# Tuning a minibinder against a LytTR family regulator

The surface this binder covers is made up of an exposed β-strand, the loop leading into it, part of a nearby helix and the C-terminal tail of the target chain. The target is a LytTR family transcriptional regulator from Bacillota, possibly a single domain of it, and the binder is a 73-residue miniprotein. All structures and outcomes here are model predictions, untested by experiment.

Target sequence: MIKVKNKLNETVMISADNILFIEKQKKISLVYTSNRIGKTYKTLYELEAKLGDNFLRVHNSFIVNLDKIRRIREVSRRSYEINFDGYDKAALMSRYKFEEHKHRFPLL

Starting binder: QLNIFEEAVEELLTRKSGQRIEFEIPKKIGEPVTETYTLRDGDTLTITRVLNEDGSVTITYDVNGKTQTKTVN

Co-folded model of the target and the binder:
């Protein structure tokens, strides 16, 4: 369970199983689920430490849930786009992180 | 040390063939999704994925007519 603020600035608990990915925007980490986005001041480093082995830091600004990935697509020589089932927003993965962790992606 | 399928996938993943990768999990049970790539030596790598009823995915690699299959999840 991750404690976050919803868009009404109310405190809610998000189950890790519902998280698609997490995006860093300046000092705020945005926690994306299929039906809501949570905000937290915890860093991606701190969130990494709290989340299970099915979460992977794929970019300086992104952590993804490996169990929720629907598609990985190379969009340039240095970056990959990661899509999640039923969700319009993608996460980004650096080429370095892809090379380091390519054996962990269940689609490959 | 790698078999022909592992070598073909490694070439694709490291961009040795010059082709951009795209992998997608099928949405419908039993409906295959197929991707085909041309490798540097002119070989063809075809990857087919099928979603199973138990939520696992069966992946079939085809390199010039020779195949290998694995199941993940």

The starting binder lays its first strand alongside the target's, with backbone hydrogen bonds from binder I21, F23 and I25 to target E74, I72 and R70, respectively. Each mutant is built on the current lead, the best design so far, and compared with it. Substitutions always refer to the binder.

## 1. R15H/F23L

Adding R15H/F23L to the binder should leave binding about the same. In the loop after the binder's helix, histidine replaces a salt bridge to target E74 with a hydrogen bond, and removes a positive charge near target R77. On strand 1, L23 keeps the backbone bond to target I72 and touches L108 instead of L107. Each new residue plausibly does much the same job as the old. The starting design remains the lead.

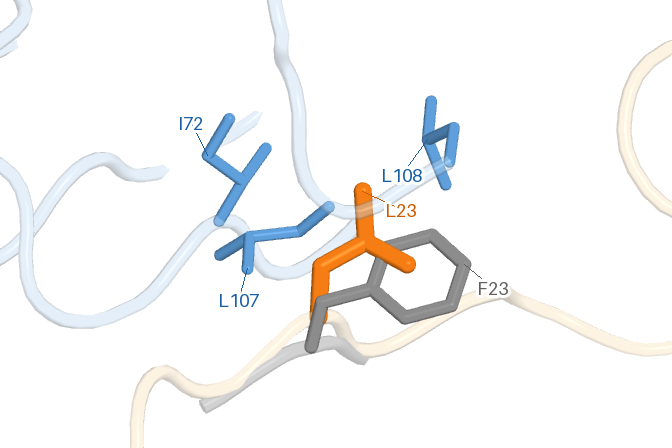
F23L beside target I72, L107 and L108, with the old side chain in gray, the new one in orange and target residues in blue. Throughout, dashed lines are the polar contacts of just the one model drawn; the description keeps to bonds found in a majority of the models.

## 2. E10M/L13V

Judged against the current lead, E10M/L13V confers little change in predicted binding. Both positions lie in the binder's helix, and position 10 has no lasting target contact before or after. L13 rests against target F98, K102 and L108, whereas the shorter valine only grazes R95, E99 and L108. Leucine's full reach seems dispensable, but neither substitution is kept.

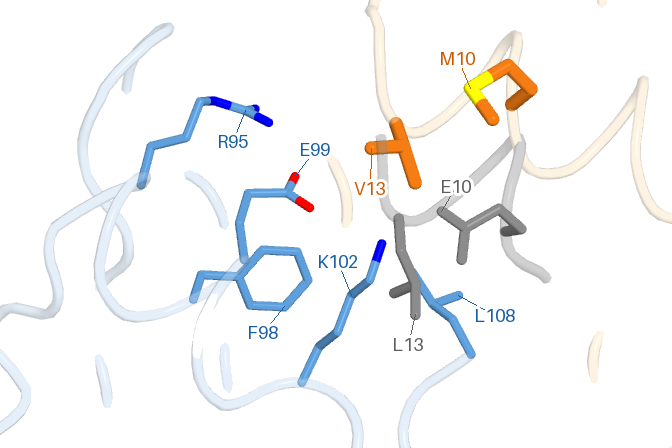
L13V and E10M, with target R95, F98, E99, K102 and L108.

## 3. F23D/I25R

With F23D/I25R, predicted affinity worsens, and the mutant cannot be placed reliably on the target. In the lead, both strand 1 side chains meet target L107, and I25 also meets I69. Putting charges against these greasy residues probably costs hydration without supplying a partner, though either substitution could be responsible. The pair is dropped.

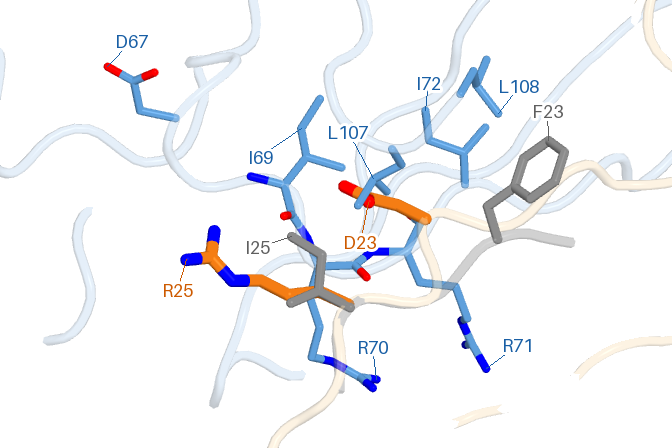
F23D/I25R laid onto the earlier design's pose, with target I69, R70, I72 and L107 among the residues drawn.

## 4. K27R/T34S

The modelled affinity of the K27R/T34S mutant comes out ahead. K27, in the loop after strand 1, lies against target R70, which the new arginine only brushes. Position 34, on strand 2, stays clear of the target as either residue. These contacts do not explain the gain, but the mutant becomes the current lead.

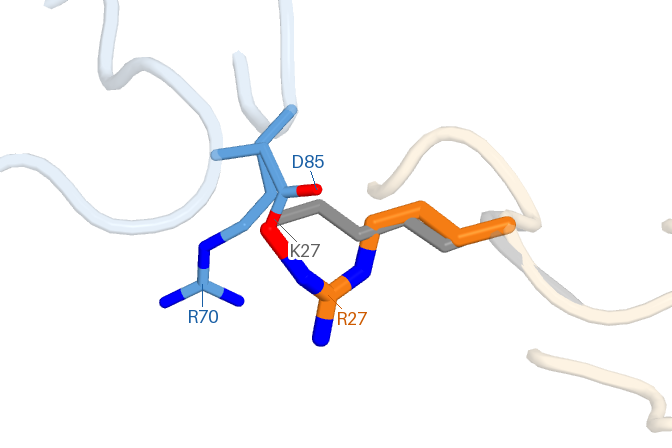
K27R near target R70 and D85, with the old binder laid onto the new pose.

## 5. R27E/I59V

The prediction for R27E/I59V is a large setback, with no dependable binding arrangement. Glutamate might seem a natural partner for target R70, which R27 grazes, yet any such attraction fails to rescue this mutant. Valine meanwhile shortens a strand 4 side chain that touches target L108. The charge reversal, the reduced packing or both may be at fault, and the lead stands.

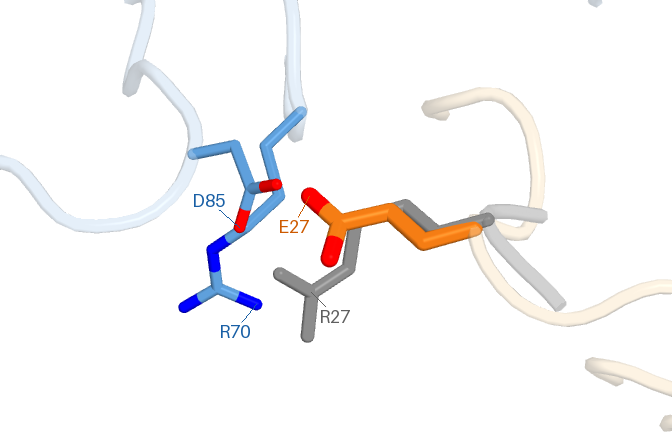
R27E laid onto the earlier design's pose, near target R70 and D85.

## 6. R15G/E22F

R15G/E22F is predicted to have little effect on binding. Glycine gives up the salt bridge to target E74, but also removes a charge near target R77 and R95. On strand 1, F22 loses the salt bridge to target R71 while still lying against R73. Elsewhere, binder K70 gains contact with target L108, and binder R20 loses its packing with E74. Neither salt bridge appears essential, although losses and gains may cancel. The lead is unchanged.

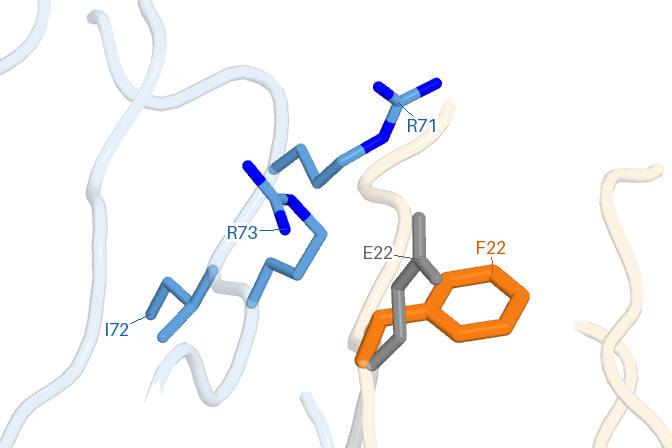
E22F with target R71, I72 and R73.

## 7. V9Y/R20H

Adding V9Y/R20H should make binding weaker, and the mutant's position on the target is uncertain. V9, in the helix, touches target L108, where a tyrosine ring may be too bulky. The loop residue R20 lies along target E74 and hydrogen-bonds to the backbone of V75, a reach that histidine may lack. The two effects cannot be separated, and neither substitution goes forward.

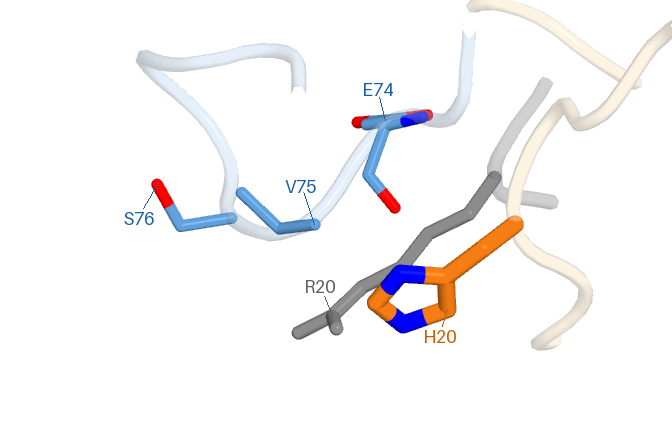
R20H with target E74, V75 and S76.

## 8. R20N/R27D

Against the current lead, R20N/R27D confers greatly diminished binding in the model, which finds no convincing complex. Asparagine is much shorter than the arginine that reaches target E74 and V75, and aspartate again puts an acid near target R70. Both positions have already featured in losing pairs, which suggests that their arginines are useful without showing which matters more. Both arginines stay.

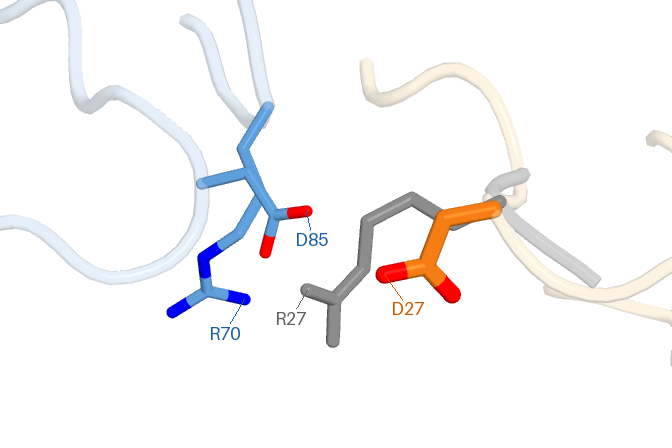
R27D laid onto the earlier design's pose, near target R70 and D85.

## 9. I21P/R27L

With I21P/R27L, computed affinity falls sharply and no well-defined complex emerges. I21, just before strand 1, uses its backbone to hydrogen-bond with target E74. Proline has no amide hydrogen and restricts the backbone, so it probably disrupts this pairing. Leucine also removes the positive charge at position 27, beside target R70, and may add to the loss. The pair is discarded.

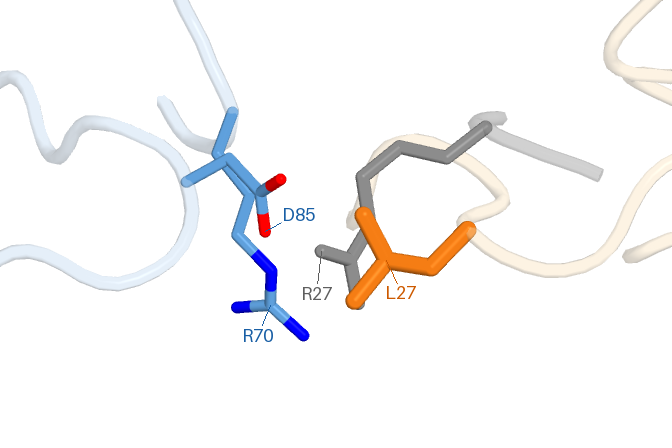
R27L near target R70 and D85.

## 10. R15L/E24D

The predicted affinity of R15L/E24D comes out far behind, without a trustworthy placement. Leucine cannot keep R15's salt bridge to target E74, but that bridge was also absent from the neutral histidine and glycine mutants. Suspicion therefore falls on E24D, which shortens the strand 1 acid paired with target R70. A specific penalty for leucine in this polar setting remains possible. The lead is retained.

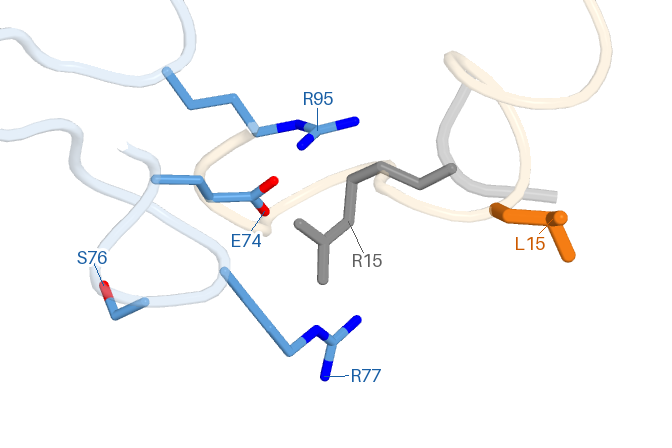
R15L laid onto the earlier design's pose, with target E74, S76, R77 and R95.

## 11. R15F/F23E

R15F/F23E amounts to a large predicted setback, and its binding mode is unresolved. In the lead, F23 nestles among target F98, L107 and L108. Glutamate would put a charge in that hydrophobic patch, echoing the losing mutant that carried aspartate here. Phenylalanine at position 15 also gives up the salt bridge to target E74 and adds bulk, so it may contribute. Neither is adopted.

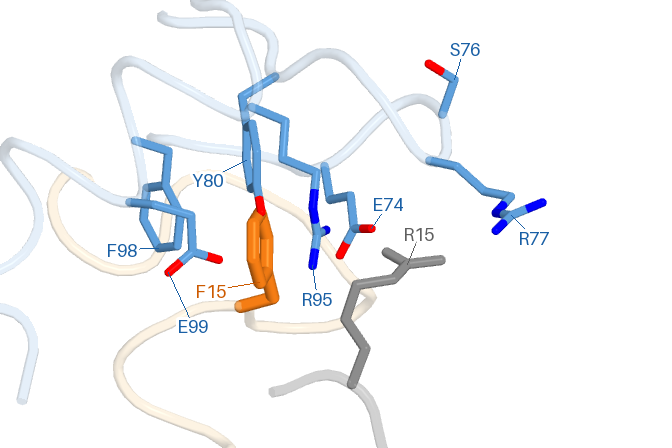
R15F laid onto the earlier design's pose, with target E74, R77, Y80, R95 and F98 among the residues drawn.

## 12. V9I/I21L

V9I/I21L is predicted to improve binding. The slightly larger I9 stays against target L108. L21 preserves the backbone bonds to target E74 and adds side-chain contact with F98 and L107. Nearby, binder F23 trades target L108 for I72, binder E24 touches R71, and binder R27 gains a hydrogen bond to the backbone of L66. Better filling of the hydrophobic patch is a plausible reason, though the credit belongs to the pair. This mutant is the new lead.

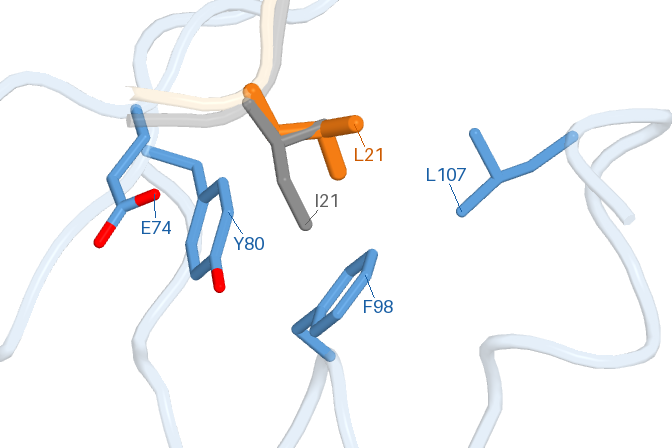
I21L with target E74, Y80, F98 and L107.

## 13. L13K/L21F

Adding L13K/L21F should make binding much weaker, and the model cannot settle on a complex. Lysine brings a charge to a helix position that touches target L108, where the nonpolar valine was tolerated. Phenylalanine may overfill the space by target F98 and L107 that accepts isoleucine or leucine. Either could explain the loss, and both leucines are kept.

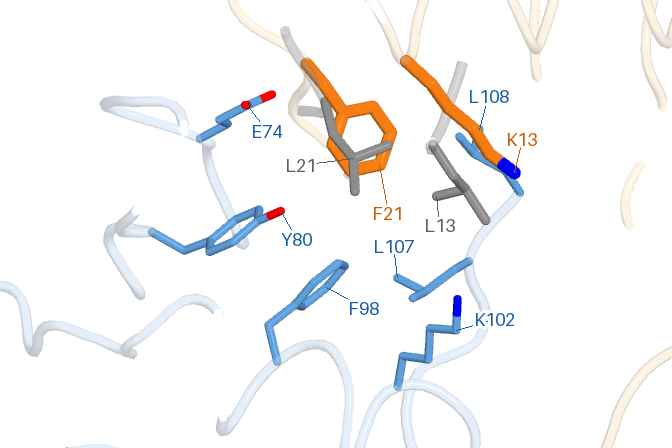
L21F and L13K, with target E74, Y80, F98, K102, L107 and L108.

## 14. L12I/Y61K

Judged against the current lead, L12I/Y61K confers greatly improved predicted binding. Helix position 12 makes no persistent target contact as either residue. On strand 4, K61 touches target L108 just as tyrosine did. Binder F23 shifts from target I72 to F98 and L108, while binder E24 and R27 lose packing with target R71 and D67, respectively.

Lysine may combine a nonpolar stem against L108 with a charge attracted to the target chain's terminal carboxylate. That is conjecture, since the contacts do not account for so large a gain. Both substitutions enter the lead.

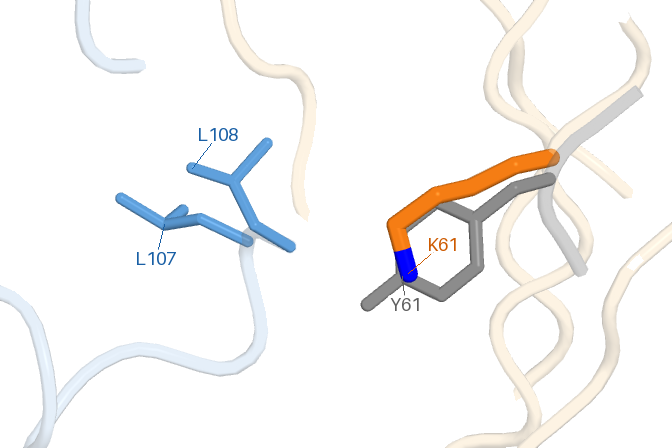
Y61K with target L107 and L108.

## 15. E22L/F23M

With E22L/F23M, predicted affinity worsens greatly. L22 still lies against target R71 and R73 but forms no salt bridge. M23 keeps the backbone bond to target I72 and touches R71, I72, L107 and L108, but not F98. Binder L13 and L21 pick up F98, and binder E10 pairs with target K102. However, binder I9 loses target L108, and binder I25 loses I69 and P106.

Earlier neutral mutants lacked either this salt bridge or this aromatic ring, so the wider repacking may be what hurts. The lead is unchanged.

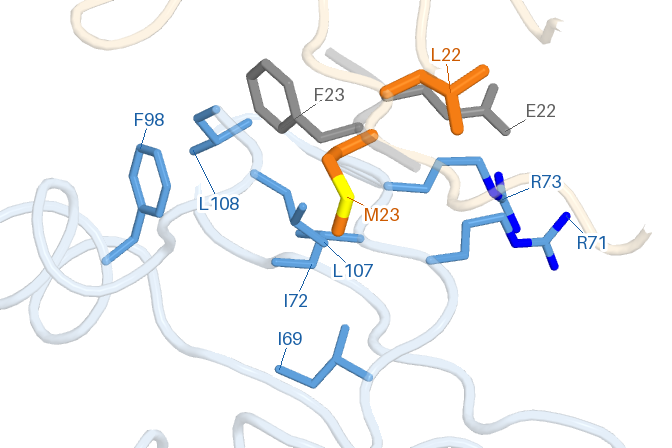
F23M and E22L, with target I69, R71, I72, R73, F98, L107 and L108.

## 16. E7K/S17N

The computed affinity of E7K/S17N comes out ahead. Neither helix position 7 nor loop position 17 holds a target contact, before or after, and binder R27 merely moves from target K68 to D67. The contacts leave the gain unexplained, although altered overall charge or loop shape could play a part. The mutant takes over as the current lead.

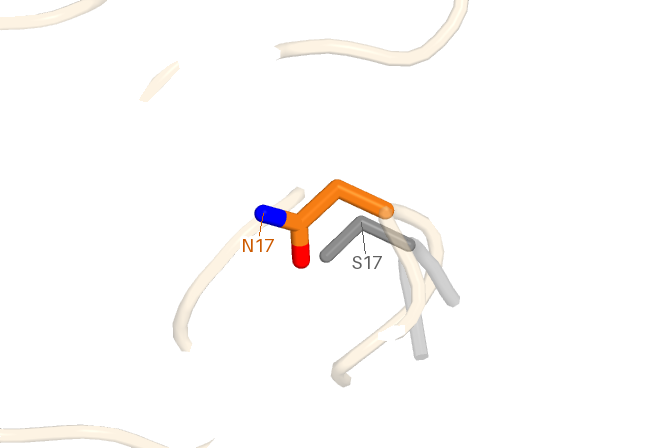
S17N, with no target residue close enough to be drawn.

## 17. R49N/K61Q

The forecast for R49N/K61Q is a large setback. R49, on strand 3, lies against target L107 and hydrogen-bonds to the backbones of P106 and L107, while asparagine keeps only the P106 bond. Q61 merely skims L107 and L108. Binder L21 gains target F98 and L107, and binder F23 trades F98 for I72, but binder I59 loses L108 and binder R15 loses its hydrogen bond to Y80. Removing both long, basic side chains probably loosens the hold on the target's tail. The pair is rejected.

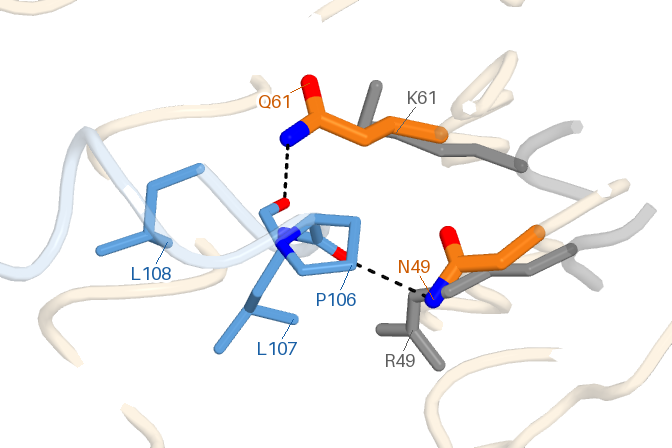
R49N and K61Q, with target P106, L107 and L108.

## What this target wants

The best design is mutant 16, which carries E7K/V9I/L12I/S17N/I21L/K27R/T34S/Y61K. It is predicted to bind far better than the starting design, with a confidently modelled interface.

Final binder: QLNIFEKAIEEILTRKNGQRLEFEIPRKIGEPVSETYTLRDGDTLTITRVLNEDGSVTITKDVNGKTQTKTVN

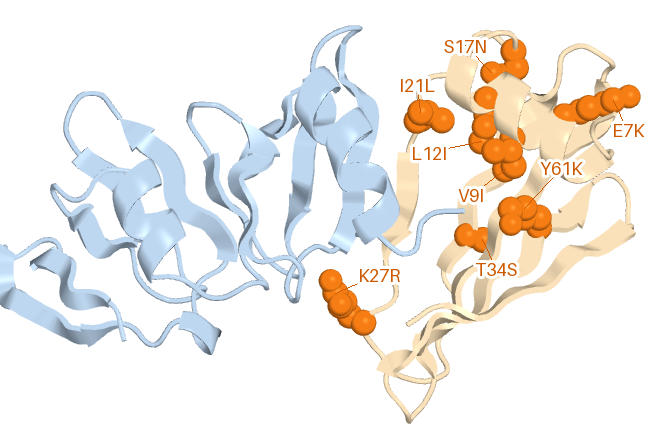
The final complex, with the target in pale blue, the binder in pale orange and side chains that differ from the start as orange spheres.

The predictions favor backbone pairing of binder positions 21, 23 and 25 with target E74, I72 and R70, supported by nonpolar side chains. Leucine suits position 21, phenylalanine at 23 meets target F98, L107 and L108, and isoleucine at 25 meets I69 and P106. Medium-sized aliphatic residues at binder positions 9, 13, 57, 59 and 72 surround the target's tail.

Around this core, the model favors long, basic binder residues: R49 and K61 at the tail, R20 reaching the backbone of target V75, and R27 bonding to the backbones of target L66 and I69. Glutamate at binder position 24 pairs with target R70. The salt bridges from binder positions 15 and 22 appear more negotiable.

Because substitutions came in pairs, the warnings are inferences too. The predictions argue against charges at binder positions 13, 23 and 25, proline at 21, aromatic rings at 9 or 21, acids at 27, and shorter side chains at 20, 24 and 49.